# Shaping a minibinder against a VapC toxin

Our target was a VapC family toxin from the TACK group of archaea, the toxin half of a type II toxin-antitoxin system. The binding site lay along a helix and across the neighbouring strands and loops, including both ends of the chain. Against it we had a helical minibinder of 93 residues.

Target sequence: MKAVLDTRFFIASLESKDEQFKKWARLTLDALEKTANHGLVPSIVILELYKIQLERFGKDVAETRLNSVLKSKLHIINLDSAIAIQAAKLRCKYPQLPTADAVIAATAIKTGSDCVLTDDNHIKQIKETKTRWL

Starting binder: NSSARGSGELSELSELMISHLIEVMFAVEDEEDAREASELARAILRGEISEEEGYRRLIAMMIRIAEHASPAFRRRLLAMIAELREEWRRENQ

Nothing here was measured: the structures were predicted, and the effect of each swap was inferred from how well the computed interface held up. Every mutant was built on the best design so far, which I'll call the template, and compared with it.

## Along the target's helix

We began with Glu15→Val in the binder's first helix, and predicted binding was unchanged. Glutamate had formed a salt bridge with the target's Arg26 and rested against its Leu27. Valine kept only the leucine contact, so the bridge seemed dispensable, as exposed ion pairs often are. The starting design remained the template.

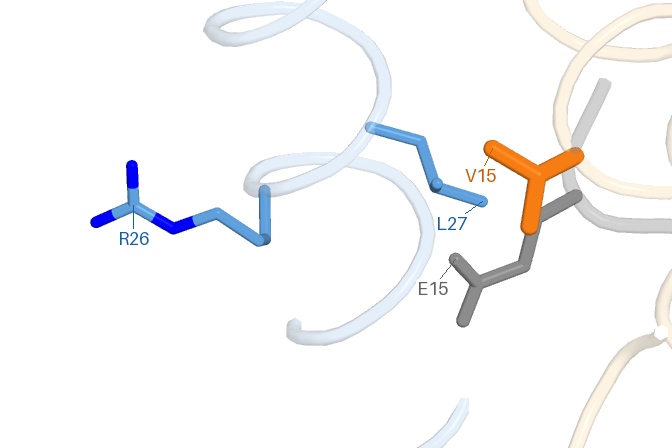
Glu15→Val beside the target's Arg26 and Leu27, with the old side chain gray, the new one orange and target residues blue. Each close-up shows one of several predicted models, with close polar atoms joined by dashes; the discussion ignores those that don't recur across predictions.

The next mutant combined Met25→Tyr in helix 1 with Leu45→Lys in helix 2, and it was predicted to bind worse. Both original residues had lain against the target's Trp24, and Leu45 also touched its Gln20 and Lys23. The mutant found no reliable placement. A rigid ring or a new charge could each have disturbed this nonpolar packing, and we could not separate the two.

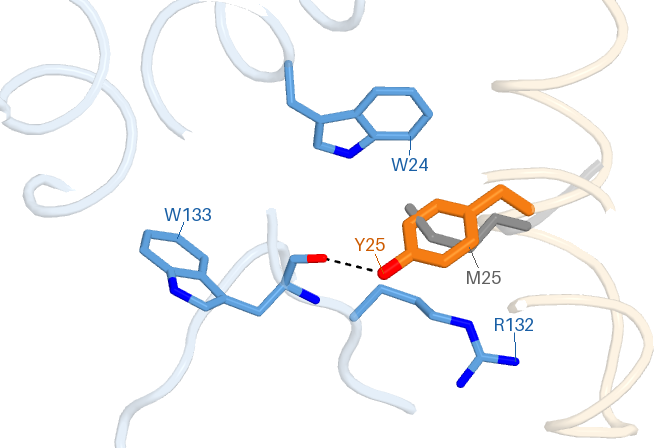
Met25→Tyr with the target's Trp24, Arg132 and Trp133.

With Ser19→Lys in helix 1 and Ala41→Gly in helix 2, predicted affinity was higher. Serine's hydrogen bond to the target's Lys34 disappeared, lysine found no steady partner, and glycine only grazed the Trp24 that alanine had packed against. The gains came elsewhere: the binder's Arg42 settled on the target's Phe21 and Trp24, and its Arg46 paired with the target's Asp18. Removing a methyl group may have let helix 2 sit differently, but neither swap was tested alone. Both went into the new template.

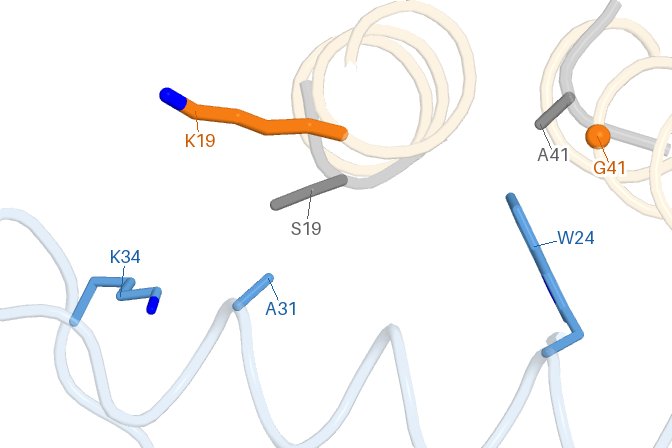
Ser19→Lys and Ala41→Gly with the target's Trp24, Ala31 and Lys34.

Arg46→Glu, in helix 2, reduced predicted binding. Glutamate still touched the target's Gln20, but the salt bridge to its Asp18 was gone. Bringing one acid toward another was a plausible cost.

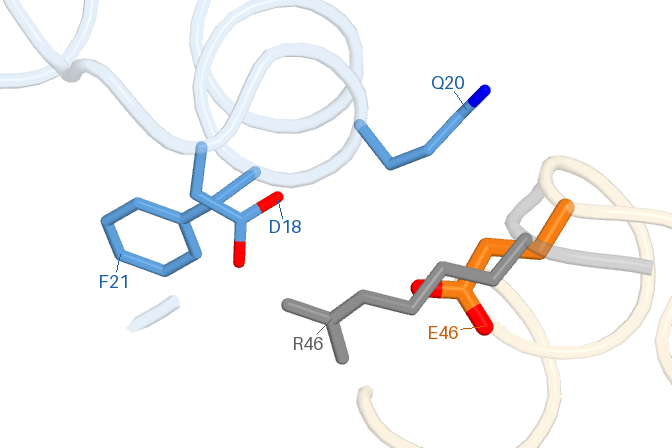
Arg46→Glu near the target's Asp18, Gln20 and Phe21.

Leu21→Val in helix 1 left predicted affinity about the same. Either side chain merely brushed the target's Trp24. Other contacts reshuffled, with the binder's Glu15 bridging to the target's Arg26 while its Arg46 let go of Asp18, apparently an even trade. We kept the template.

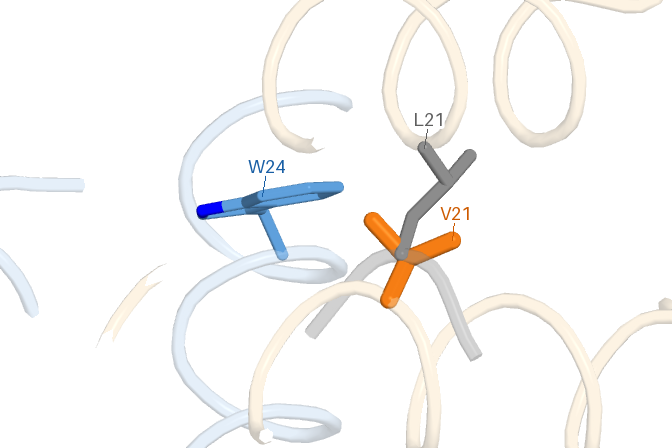
Leu21→Val next to the target's Trp24.

The Leu45→Ser mutant was predicted to bind far worse. Leucine had spanned the target's Lys23, Trp24 and Leu27, and with serine the complex had no dependable pose. A short, polar side chain presumably could not cover that largely greasy surface.

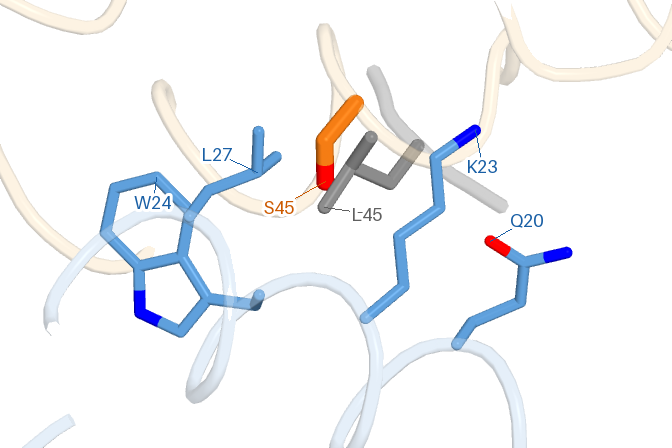
Leu45→Ser facing the target's Gln20, Lys23, Trp24 and Leu27.

For Arg46→His, predicted affinity was lower. Histidine stayed against the target's Gln20 and hydrogen-bonded to its backbone, but made no salt bridge with Asp18. Taken with the glutamate mutant, this suggested that a long, positive side chain suited the position in this pose.

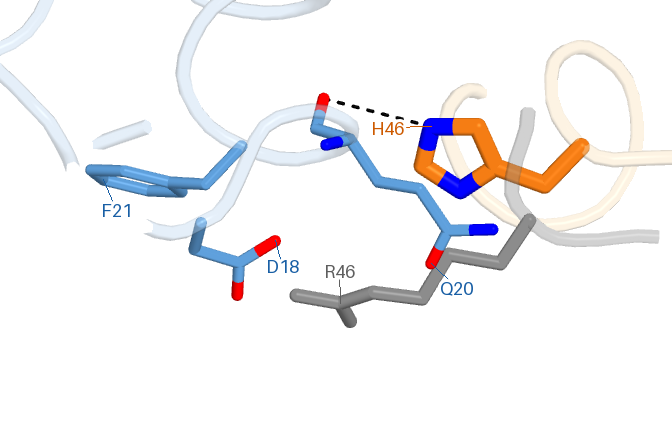
Arg46→His near the target's Asp18, Gln20 and Phe21.

## The strand patch and its surroundings

Phe26→Leu in helix 1, together with Gly41→Tyr, gave reduced predicted binding. Phenylalanine had nestled among the target's Met1, Ala3, Thr28, Leu32, Cys115 and Leu117, while leucine reached only Met1, Cys115 and Arg132. The tyrosine leaned on the target's Trp24 and Leu134, but the pose shifted and the binder's Ile18 and Arg42 both left Trp24. An underfilled patch, crowding at the tryptophan, or both could have been responsible.

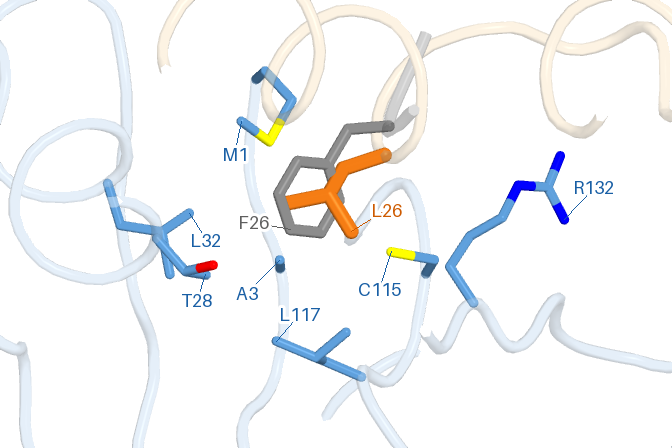
Phe26→Leu among the target's Met1, Thr28, Leu32, Cys115 and Leu117.

Then came Phe26→Tyr, and predicted affinity was much higher. The ring kept the target's Met1, Thr28, Cys115 and Leu117, gave up Ala3 and Leu32, and met Arg132. The pose shifted here too, bringing the binder's Lys19 onto the target's Leu27 and Asp30, while its Arg46 lost the bridge to Asp18. My reading is that tyrosine preserved the aromatic packing while offering a polar tip to a partly polar rim. This mutant became the template.

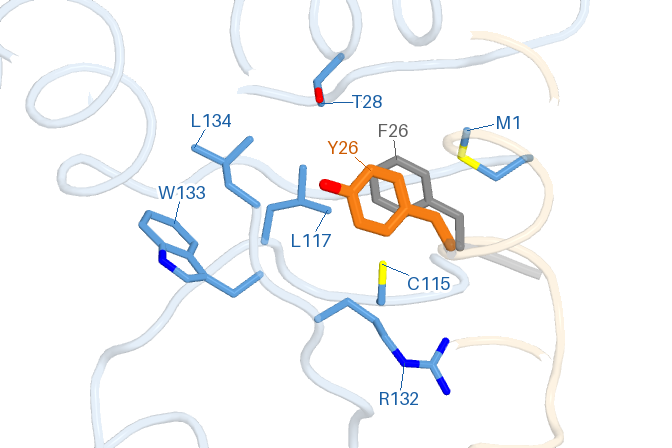
Phe26→Tyr with the target's Met1, Thr28, Cys115, Leu117 and Arg132.

Ser38→Ile and Arg46→Glu, both in helix 2, sharply reduced predicted binding. Serine had made only glancing contact with the target's Trp24, as had arginine with its Gln20, yet the mutant could not be placed with confidence. Isoleucine may have been too bulky, but the glutamate had already hurt on an earlier template, so the blame stayed undivided.

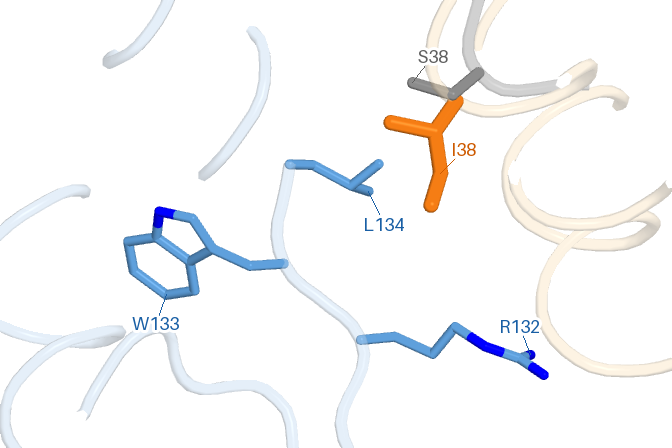
Ser38→Ile near the target's Arg132, Trp133 and Leu134.

With Glu29→Pro, in the loop between helices 1 and 2, predicted binding was improved. Neither residue did more than skim the target's Lys130 and Arg132. What appeared was a hydrogen bond from the binder's Tyr26 to the backbone of the target's Trp133. Proline restricts the backbone, so it may have steadied the turn and helped position that tyrosine. We carried the swap forward into the template.

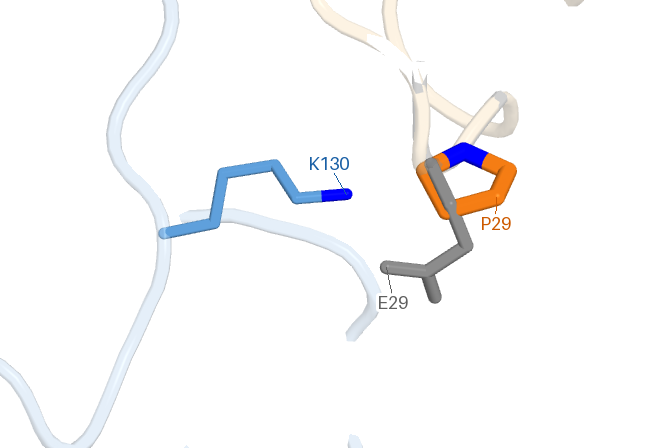
Glu29→Pro beside the target's Lys130.

## Helix 1 and the scaffold behind it

Met62→Leu, in helix 3, was predicted to bind far worse. Neither side chain had any lasting contact with the target, so direct contacts could not explain it. In helix 1, however, Lys19 left the target's Leu27, and Glu23 lost its hydrogen bond and packing with the target's Asn37. Altered packing within the binder was one possible cause.

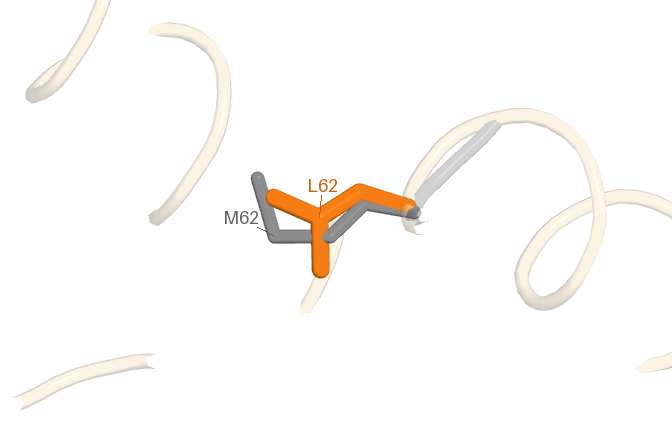
Met62→Leu, with the old binder laid onto the new pose and no target residue near enough to draw.

Predicted affinity was also much lower for Met25→Ile. Like methionine, isoleucine packed on the target's Trp24 and kept a backbone hydrogen bond to its Arg132. The visible loss was next door, where the binder's Tyr26 no longer bonded to the target's Trp133. Perhaps this spot needed a flexible, unbranched chain, which would also fit the earlier double mutant carrying tyrosine here.

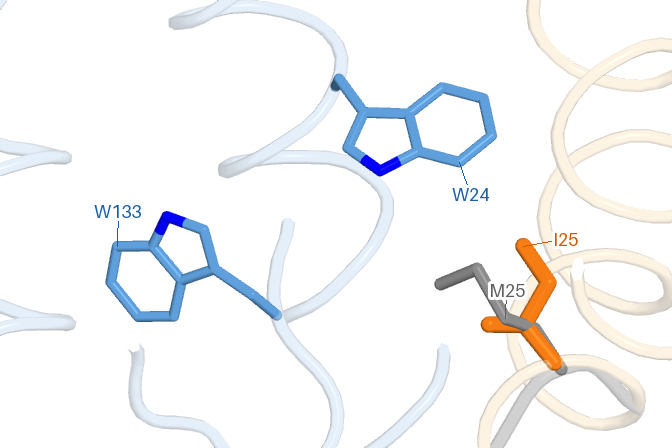
Met25→Ile with the target's Trp24 and Trp133.

Ala27→Tyr, at the end of helix 1, greatly reduced predicted binding. The new ring touched the target's Met1, as alanine had. But the binder's Glu23 and Tyr26 both lost that methionine, and Tyr26 also lost the target's Cys115. The extra bulk seemed to push its neighbours off the patch, and a new salt bridge from the binder's Lys19 to the target's Asp30 did not compensate.

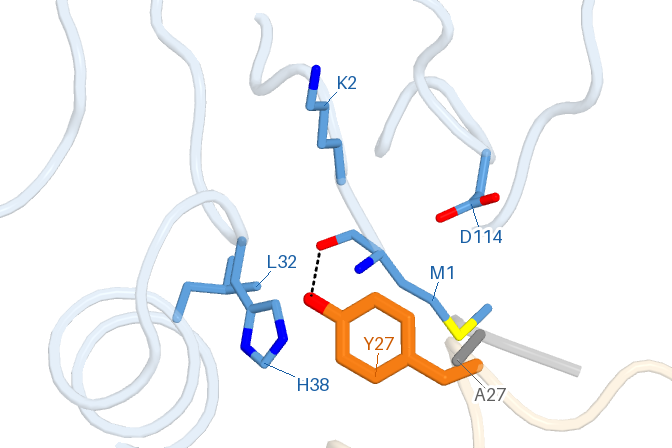
Ala27→Tyr near the target's Met1, Lys2, His38 and Asp114.

The Ile22→Trp mutant was predicted to bind much worse. Isoleucine had sat in the middle of the interface against the target's Trp24, Leu27 and Thr28, and with tryptophan no convincing pose emerged. The indole was probably too large for a space that isoleucine already filled.

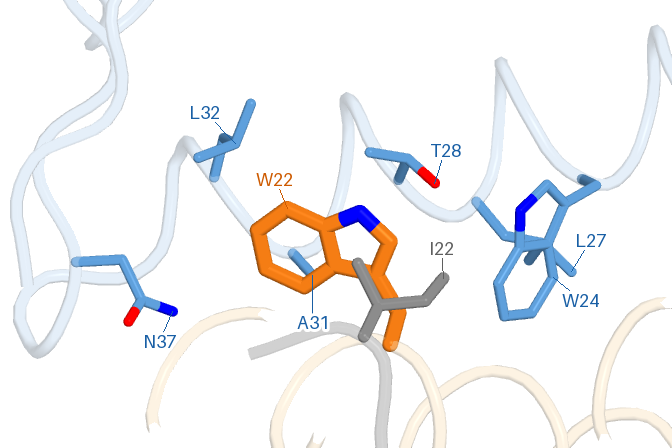
Ile22→Trp with the target's Trp24, Leu27, Thr28 and Ala31.

## Across the binding face

With Leu45→Ala, predicted affinity was far lower. Leucine had pressed on the target's Lys23 and Trp24, whereas alanine hardly reached Gln20 and Trp24. The binder's Glu15 and Lys19 also came away from the target's Leu27. Since alanine is nonpolar and favors helices, this result and the serine mutant together suggested that leucine's size mattered.

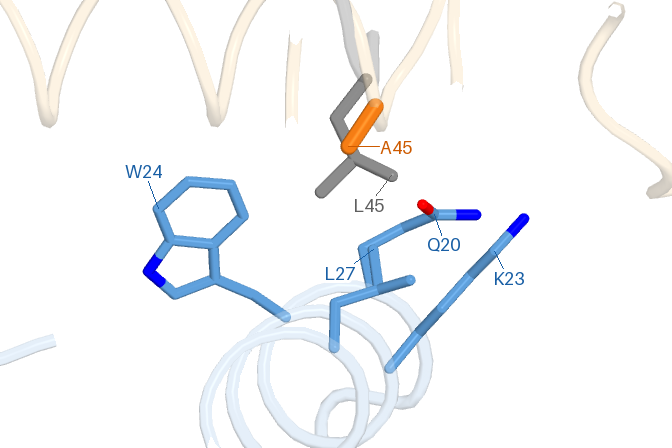
Leu45→Ala facing the target's Gln20, Lys23, Trp24 and Leu27.

Tyr26→Asp brought a steep fall in predicted binding. Tyrosine had covered the strand patch and bonded to the backbone of the target's Trp133, and the aspartate mutant had no trustworthy pose. Even with the target's Arg132 nearby, a short, charged side chain was presumably a poor match for the mostly nonpolar floor of Met1, Cys115 and Leu117.

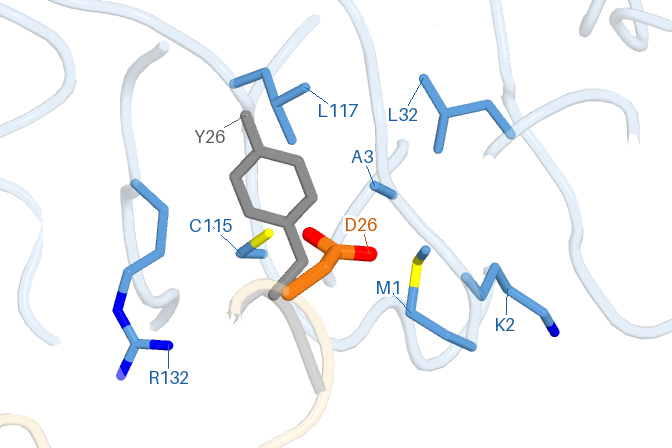
Tyr26→Asp laid onto the earlier design's pose, with the target's Met1, Cys115, Leu117 and Arg132.

Arg76→Lys, in helix 4, was predicted to bind far worse. Arginine had rested on the target's Ala36 despite the like charge of its Lys34 close by. Lysine held no steady contact, and the binder's Glu15, Ile18 and Lys19 all slipped off the target's Leu27. With the charge conserved, arginine's reach or flat guanidinium group may have mattered, though that small contact hardly accounted for so large a loss.

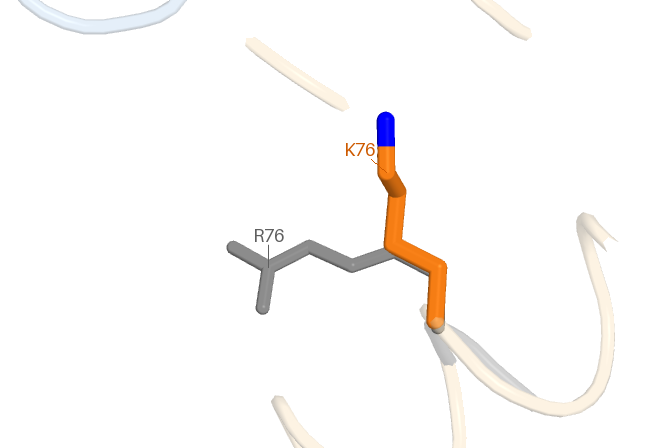
Arg76→Lys, with the old binder laid onto the new pose and no target residue close enough to show.

For Gly41→Asp, predicted affinity was much lower. Glycine had only just touched the target's Trp24, and the mutant did not settle into a credible pose. Aspartate would likely have forced a carboxylate into a tight space beside the indole, where it would lose water without gaining a partner.

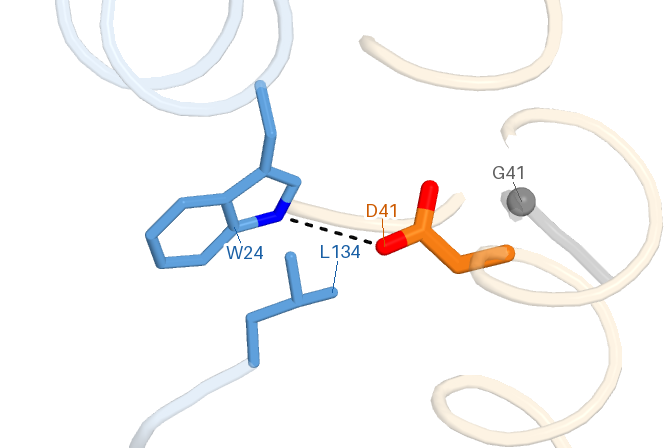
Gly41→Asp with the target's Trp24 and Leu134.

## What this target wants

The best design overall carried Ser19→Lys, Ala41→Gly, Phe26→Tyr and Glu29→Pro. It had a confidently modelled interface and was predicted to bind far better than the starting design.

Final binder: NSSARGSGELSELSELMIKHLIEVMYAVPDEEDAREASELGRAILRGEISEEEGYRRLIAMMIRIAEHASPAFRRRLLAMIAELREEWRRENQ

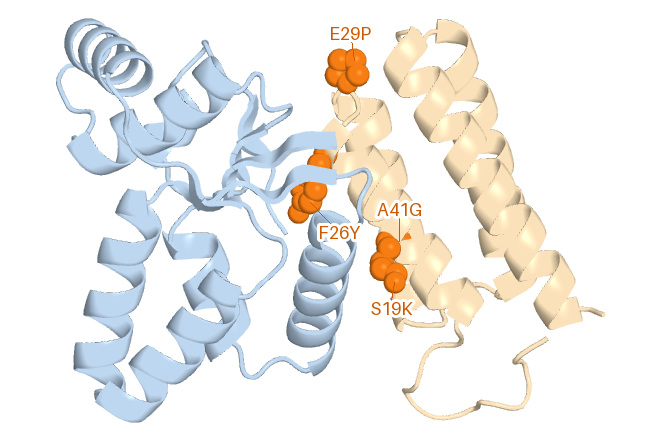
The final complex, with the target pale blue, the binder pale orange and side chains that differ from the start as orange spheres.

The predictions favored nonpolar side chains of the right size around the target's Trp24 and Leu27. The binder supplied Ile18, Ile22, Met25 and Leu45. They disfavored enlarging position 22, putting isoleucine at 25 or shrinking 45. Position 41 did best as glycine, although that swap arrived together with Lys19, and aspartate there was costly.

On the strands, they favored an aromatic ring at binder position 26, with tyrosine best among those tried, packed on the target's Met1, Cys115 and Leu117 and bonded to the backbone of its Trp133. They also favored a small alanine beside it at 27 and proline in the following loop.

Polar contacts framed these patches. The binder's Glu23 bonded to the target's Asn37, its Glu31 paired with the target's Arg132, and its Arg42 reached the backbone of the target's Leu134, though none of these was swapped. Glu15's salt bridge looked expendable in the starting design, while arginine was preferred at 46 and 76. Finally, the predictions argued against assuming that a conservative swap is safe, even at a position like Met62 that had no steady contact with the target.